# Mutating a nanobody against alpha-ribazole phosphatase

Target, alpha-ribazole phosphatase from a Chloroflexota bacterium: MRKIILVRHGQTNSNIAGTTQGHTDTSLNETGIVQAQKTGEYIRKNYNISESWSSDLTRCQMTINQITKKFTTTKLLREMSFGNWENKKFQVLKKQFPELTKMFVQGSEKFKAPKGESFQDMADRSIRFISKLNDEDNQGDYLIVTHGGLLRILIISFLNMPMKNSVNFYFDNCSITEIAYDLSNNSLLTKLNATEHLK

Starting nanobody, numbered sequentially along the chain: QVQLVESGGGMVQPGGSLRLSCAASGFIFSNNWMSWVRRAPGKGPEWVSYINPNGKTTDYADSVKGRFTISRDNAKNTLYLQMNSLKPEDTALYYCARGADPFFLFLGGIWGQGTQVTVSS

A model of the two together, with the target as the first chain:
Amino acid sequence: MRKIILVRHGQTNSNIAGTTQGHTDTSLNETGIVQAQKTGEYIRKNYNISESWSSDLTRCQMTINQITKKFTTTKLLREMSFGNWENKKFQVLKKQFPELTKMFVQGSEKFKAPKGESFQDMADRSIRFISKLNDEDNQGDYLIVTHGGLLRILIISFLNMPMKNSVNFYFDNCSITEIAYDLSNNSLLTKLNATEHLK
Amino acid sequence: QVQLVESGGGMVQPGGSLRLSCAASGFIFSNNWMSWVRRAPGKGPEWVSYINPNGKTTDYADSVKGRFTISRDNAKNTLYLQMNSLKPEDTALYYCARGADPFFLFLGGIWGQGTQVTVSS
Repeated sequence: MRKIILVRHGQTNSNIAGTTQGHTDTSLNETGIVQAQKTGEYIRKNYNISESWSSDLTRCQMTINQITKKFTTTKLLREMSFGNWENKKFQVLKKQFPELTKMFVQGSEKFKAPKGESFQDMADRSIRFISKLNDEDNQGDYLIVTHGGLLRILIISFLNMPMKNSVNFYFDNCSITEIAYDLSNNSLLTKLNATEHLK
Repeated sequence: QVQLVESGGGMVQPGGSLRLSCAASGFIFSNNWMSWVRRAPGKGPEWVSYINPNGKTTDYADSVKGRFTISRDNAKNTLYLQMNSLKPEDTALYYCARGADPFFLFLGGIWGQGTQVTVSS
């Protein structure tokens, strides 16, 4: 079975401030850069990576650049677009839109920020990405650097789980998640949200 | 292993005060948002408060605002909840939780076993 190594980007100042990022192109803060460096050291030592993909957003590119210098970027791996909700503190959104934030937290199929994406929009582009991943014919492990929301969708897609269960997964910045994957589309979650390399 | 251990609960009269503590281990505490969640008898979980990694951003449920104060000591890996002017409706099992950001904190956190707070005459 091939290993698929999933990494959430390093910490940003928006993570600390509790502001939405979505498609807004934020960068890693100093902590995030250190996290990415430690992640790169661990991955180079423990895996034989043959192909690598990253979200094209800067925080993911900054993260993967500490792991490998050869990677493909794609918009398919972007975080959920929050549209008009981008660059807003969660506190403010919760007060202004109590029912819509409740839908978001619960993973409701009805959730969509104004001019943003739904969970189904995320699932649709993740399926397209996984299809591209299945078309690759090489011998090594795969590396994917992406965002917390998209990671949830990828995990439920690999495990063939219902969409609503995406909110049952949690990922720390620069955590490592590992899927064992074969040509028969059998998937085993062998590591989830590992952070020991960050200590 | 990630561990969160709540303490400081007890029985108190209405109008009284308690200070809850949550000792954290097994993760980098200073990189995490922390929160308090409570569960009253026969009720589902209710979010109480959260605090960001550096302690500068806090928020509270309307039911406790002005009476409760969340704080943290990153050197001691400890989260606190100072509860003043306690009311019978504050009676609940209180848990702490952690997360990397507030959008997933409630659902993505590890909860401790909780500490009981009982407010009665």

All structures and binding outcomes here were predicted from modeled complexes, not measured.

## Step 1: G26A/P102D

Swapping in G26A/P102D was predicted to leave a far weaker binder, so the starting design remained the incumbent. Binder P102 in CDR3 had rested against target G18 and F90, while G26 in CDR1 only grazed target K199. The variant could not be placed reliably. A charge beside an aromatic ring seemed the likelier problem, though neither mutation was tried alone.

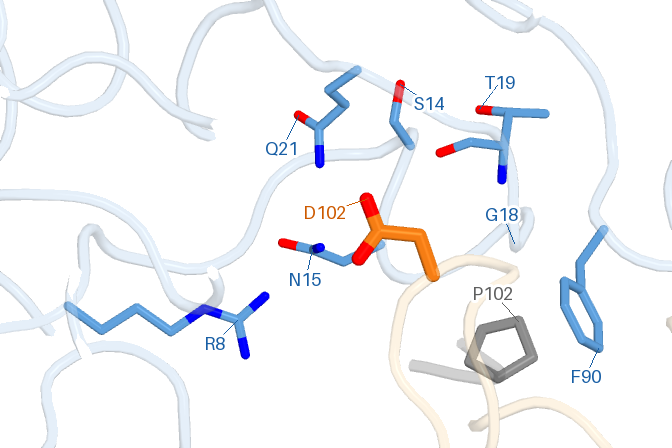
P102D laid onto the incumbent's pose, with the old side chain gray, the new one orange and target residues, including G18 and F90, blue. In every panel, a dashed line is a polar contact in that particular model; the description keeps to bonds found in a majority of the models.

## Step 2: W33P

W33P appeared to compromise predicted binding severely and was dropped. The binder's CDR1 tryptophan had hydrogen-bonded to the backbone of target N15 and covered I16, A17 and G18. Proline offers neither a donor nor a broad flat face, which may explain why no dependable complex emerged.

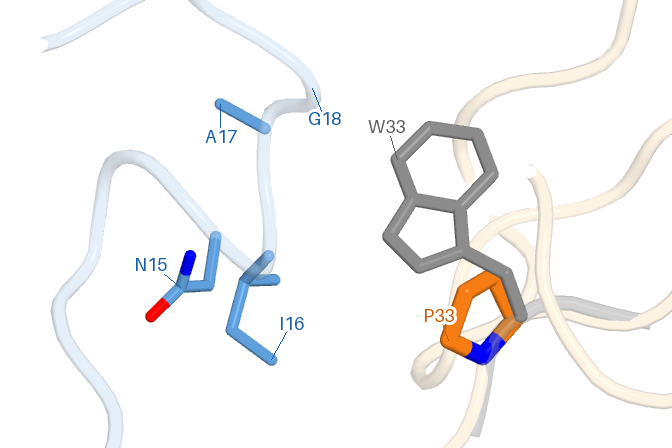
W33P laid onto the incumbent's pose, beside target N15 to G18.

## Step 3: P102F/F106L

The modeled grip of the P102F/F106L variant tightened, and it became the incumbent. Binder F102 kept target F90 but lost G18. Binder F106 had made no lasting contact, whereas L106 reached target F90, K94 and V105, and binder F104 also picked up target F171. Leucine may have fitted this largely nonpolar patch better, but the credit could not be divided.

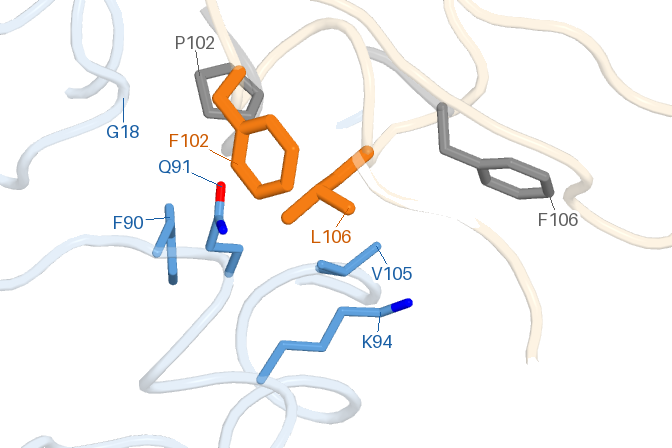
P102F/F106L with target G18, F90, K94 and V105.

## Step 4: N52I/F104D

N52I/F104D gave what was predicted to be a poorer binder than the incumbent and was not kept. In CDR2, I52 lost the asparagine's hydrogen bond to the backbone of target I16. Binder F104 had lain against target R8, R152, Y170 and F171; D104 formed salt bridges with both arginines and kept Y170, but lost F171. The new charge pairs apparently could not repay the combined loss of the ring and the hydrogen bond.

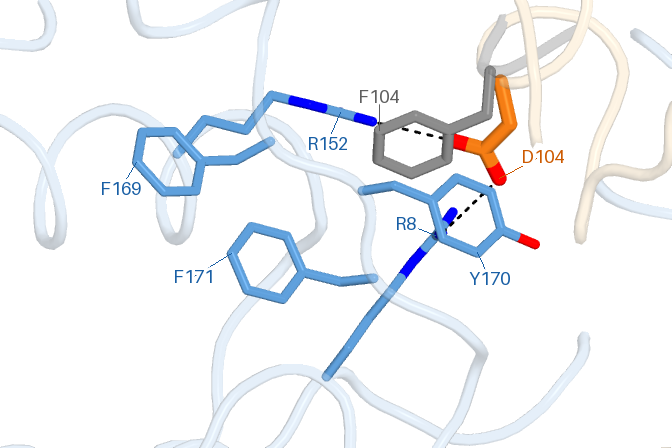
F104D with target R8, R152, Y170 and F171.

## Step 5: F102I

The binder with F102I was expected to bind more avidly than the incumbent, and replaced it. Isoleucine held target F90 and regained G18, while the backbone of binder T58 gained a hydrogen bond to target Q91. A compact, branched side chain probably suited this spot better than a large ring. Reaching G18 was unlikely to be the whole story, since the original proline had done so too.

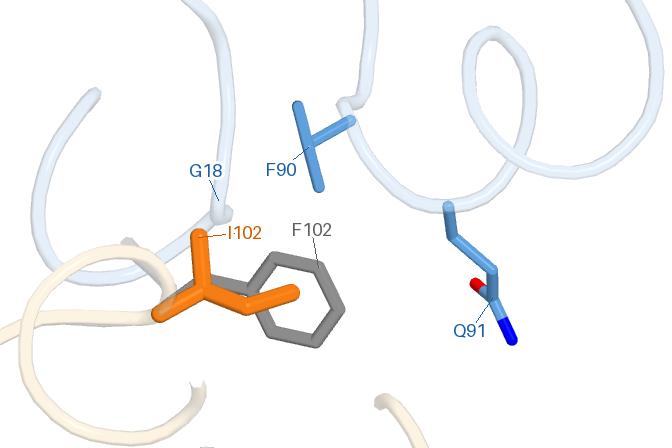
F102I with target G18, F90 and Q91.

## Step 6: T58I/G99A

After T58I/G99A, the binder showed a gain in computed affinity, and both mutations were carried forward. Binder position 58 bonded to target Q91 through its backbone before and after. Binder G99 had only brushed target Y170, whereas A99 settled against it. The added methyl may have filled a gap or steadied CDR3, although a contribution from I58 could not be excluded.

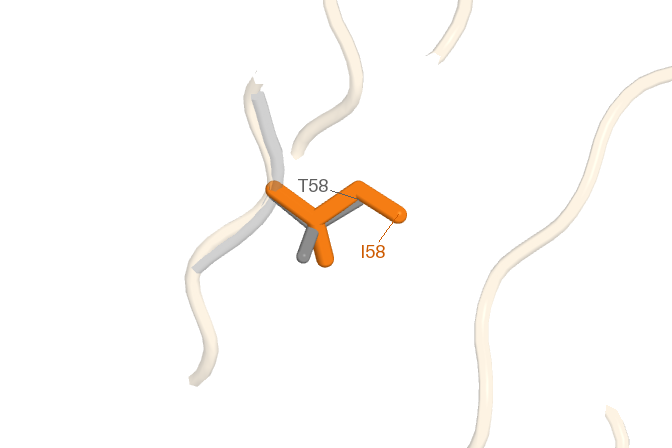
T58I, with no target residue near enough to be drawn.

## Step 7: I28M

Swapping in I28M was predicted to leave an about equally good binder, and the incumbent stayed. I28 in CDR1 had only skimmed target L198, and methionine found no steady partner, suggesting that this position contributed little.

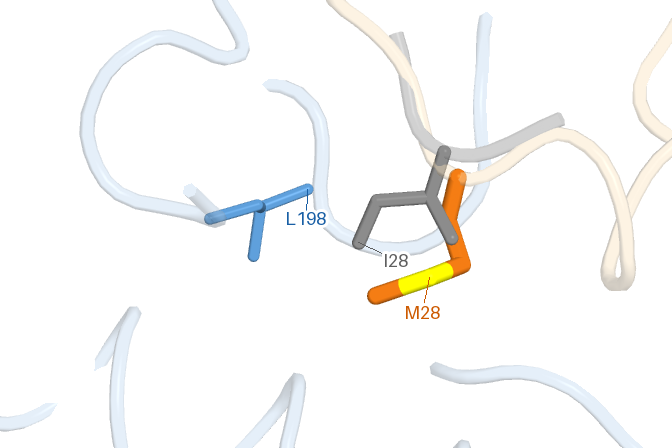
I28M with target L198.

## Step 8: D101N

D101N appeared to damage modeled binding badly and was discarded. Binder D101 had formed a salt bridge with target R8, and the variant had no trustworthy placement. Because asparagine keeps roughly the shape of aspartate, the negative charge was probably what mattered.

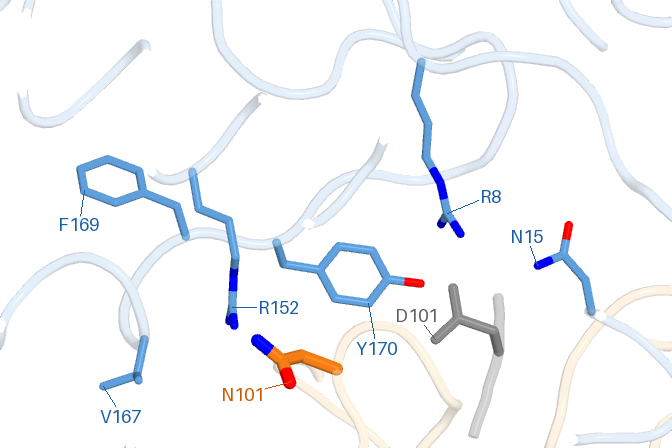
D101N laid onto the incumbent's pose, near target R8, N15 and R152.

## Step 9: W33I

The predicted grip of the W33I variant loosened sharply, leaving the incumbent in place. Isoleucine scarcely reached target N15 and I16, losing the tryptophan's hydrogen bond and its cover of A17 and G18. Binder A99 also came away from target Y170. Hydrophobicity alone seemed insufficient here.

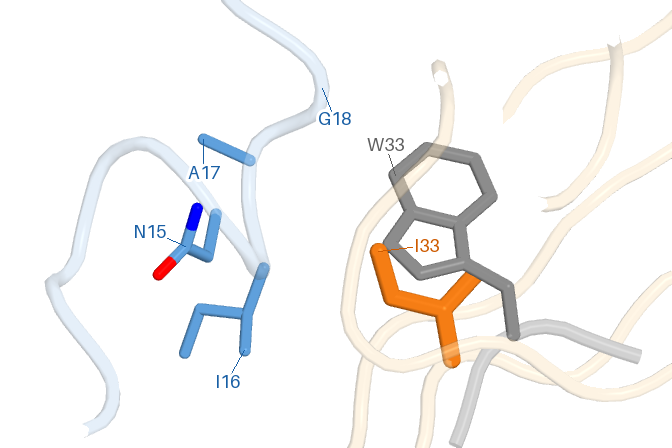
W33I with target N15 to G18.

## Step 10: Y50H/F104W

Y50H/F104W made what was likely a far poorer binder in the prediction, and was rejected. In CDR2, H50 hydrogen-bonded to target Q91, which the tyrosine had only grazed. Binder W104 kept target R152 and Y170 but lost R8, G148 and F171. The larger ring may have been too bulky to seat like phenylalanine, though its effect was not isolated.

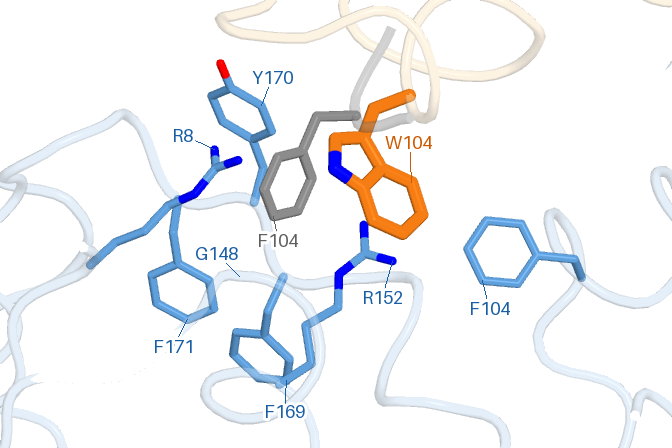
Binder F104W with target R8, G148, R152, Y170 and F171.

## Step 11: A100R/D101M

The binder with A100R/D101M was expected to bind far less avidly than the incumbent and was set aside. The backbone of binder A100 had hydrogen-bonded to target Y170, and D101 had paired with target R8. No reliable arrangement was found for the variant. Losing the acid could have sufficed, as step 8 suggested, so the arginine's own effect remained unknown.

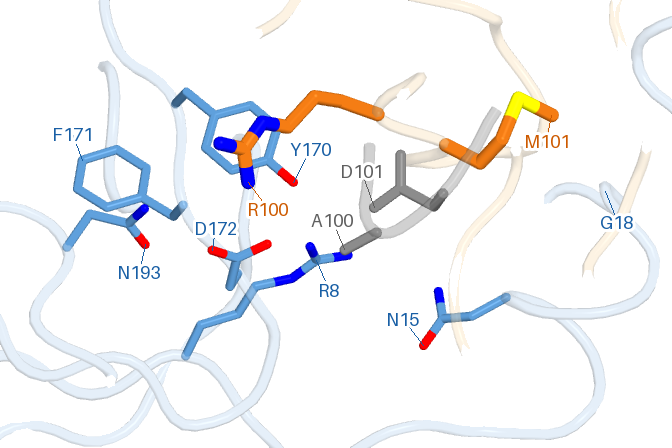
A100R/D101M laid onto the incumbent's pose, near target R8, Y170 and D172.

## Step 12: W33I/F103M

After W33I/F103M, the binder showed a large loss in computed affinity, and the incumbent stood. Of the tryptophan's partners, I33 retained only target I16, and binder N52 lost its hydrogen bond to that residue. Binder M103 kept target F90 and F104 but gave up T20. Since W33I alone had been very costly, little could be concluded about methionine.

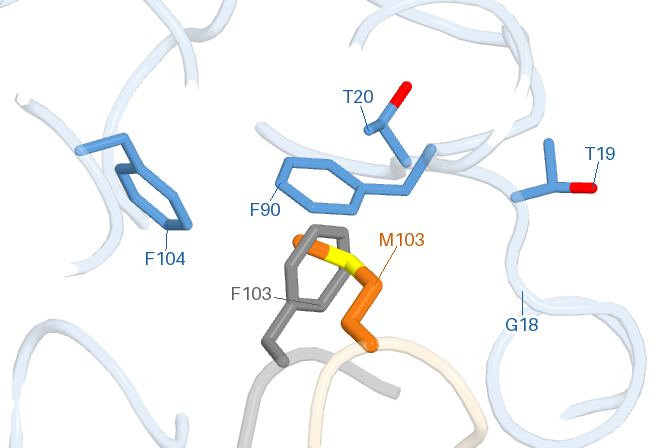
F103M with target T20, F90 and F104.

## Step 13: F103Y/L106F

Swapping in F103Y/L106F was predicted to leave a weaker binder, and neither mutation was retained. Binder Y103 stayed on target F104 and hydrogen-bonded to R152, but left T20 and F90. Binder F106 kept target F90 and traded V105 for K94, while binder I102 lost target F90. Together, the mutations seemed to disturb the nonpolar cluster by more than a new polar contact could offset.

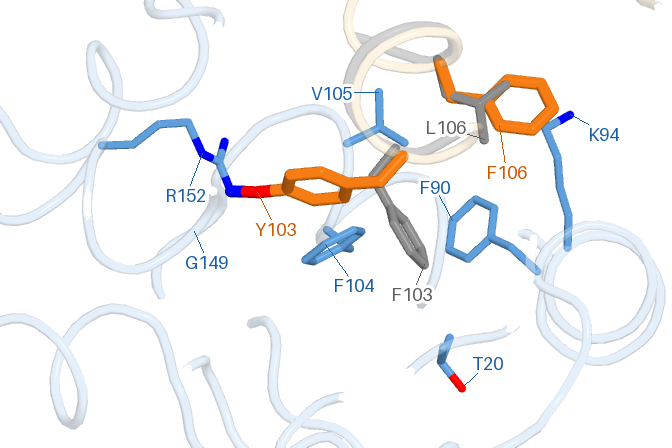
F103Y/L106F with target T20, F90, K94, F104, V105 and R152.

## Step 14: W33H

W33H appeared to weaken predicted binding greatly and was not adopted. Histidine preserved the hydrogen bond to the backbone of target N15 but no longer covered I16, A17 or G18. Binder A99 and F103 also lost packing, and new hydrogen bonds from binder N31, N32 and T57 did not compensate. A donor without the broad indole face was apparently not enough.

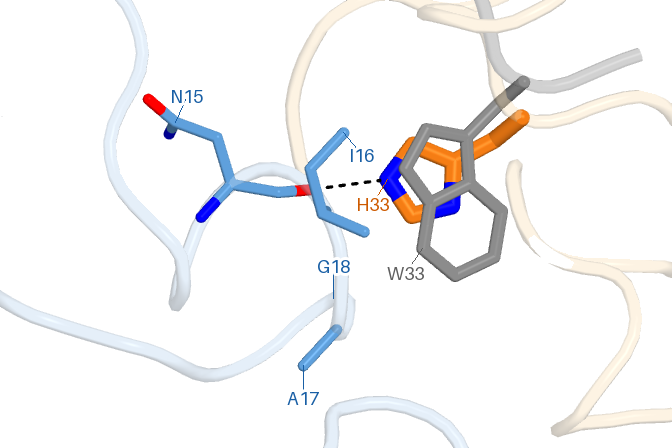
W33H with target N15 to G18.

## Step 15: W33F/F104Y

The modeled grip of the W33F/F104Y variant loosened drastically, and the incumbent was kept. Binder F33 lay against target I16 alone, with no bond to N15. Binder Y104 gained a hydrogen bond to the backbone of target F171 but lost R8 and G148. Either mutation could have hurt, although the result matched every other replacement of W33.

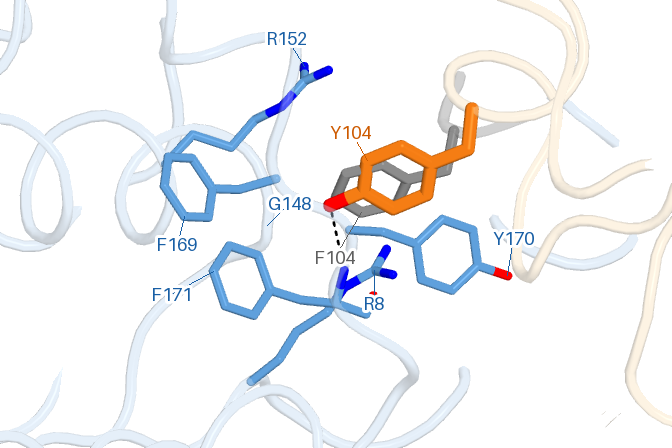
F104Y with target R8, G148, R152, Y170 and F171.

## The final design

The best design came from step 6 and carried T58I/G99A/P102I/F106L. It was predicted to bind far better than the start, with a confidently modeled interface.

Final sequence: QVQLVESGGGMVQPGGSLRLSCAASGFIFSNNWMSWVRRAPGKGPEWVSYINPNGKTIDYADSVKGRFTISRDNAKNTLYLQMNSLKPEDTALYYCARAADIFFLLLGGIWGQGTQVTVSS

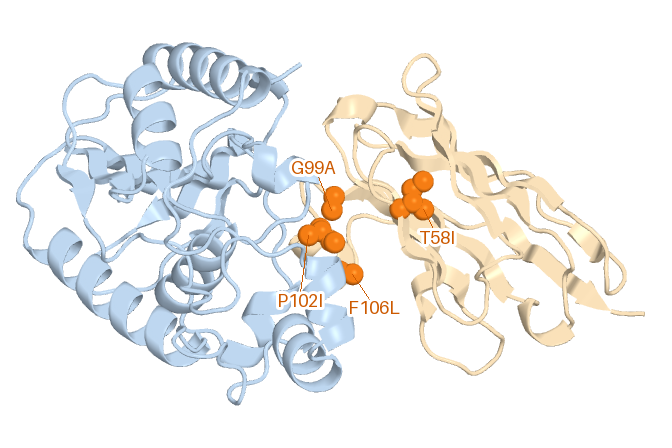
The whole final complex, with the target pale blue, the binder pale orange and side chains that differ from the start as orange spheres.

## What this target wants from a binder

The predictions most clearly favored two binder residues: tryptophan at 33, bonding to the backbone of target N15 while covering I16 to G18, and aspartate at 101, paired with target R8.

Around them, they favored a nonpolar CDR3. Isoleucine at 102, against target G18 and F90, outperformed phenylalanine. Paired mutations gave less direct support for alanine at 99 on target Y170, phenylalanine at 103 and leucine at 106 around target F90, and phenylalanine at 104 among target R8, R152, Y170 and F171. The best model also retained hydrogen bonds from binder N52 to target I16 and from the binder A100 backbone to target Y170, plus an untested salt bridge from binder R98 to target D172.

The predictions argued against replacing W33 or neutralizing D101. They also disfavored the variants that traded close packing at binder positions 103 and 104 for added bulk, charge or hydroxyl groups, even when new hydrogen bonds or salt bridges formed.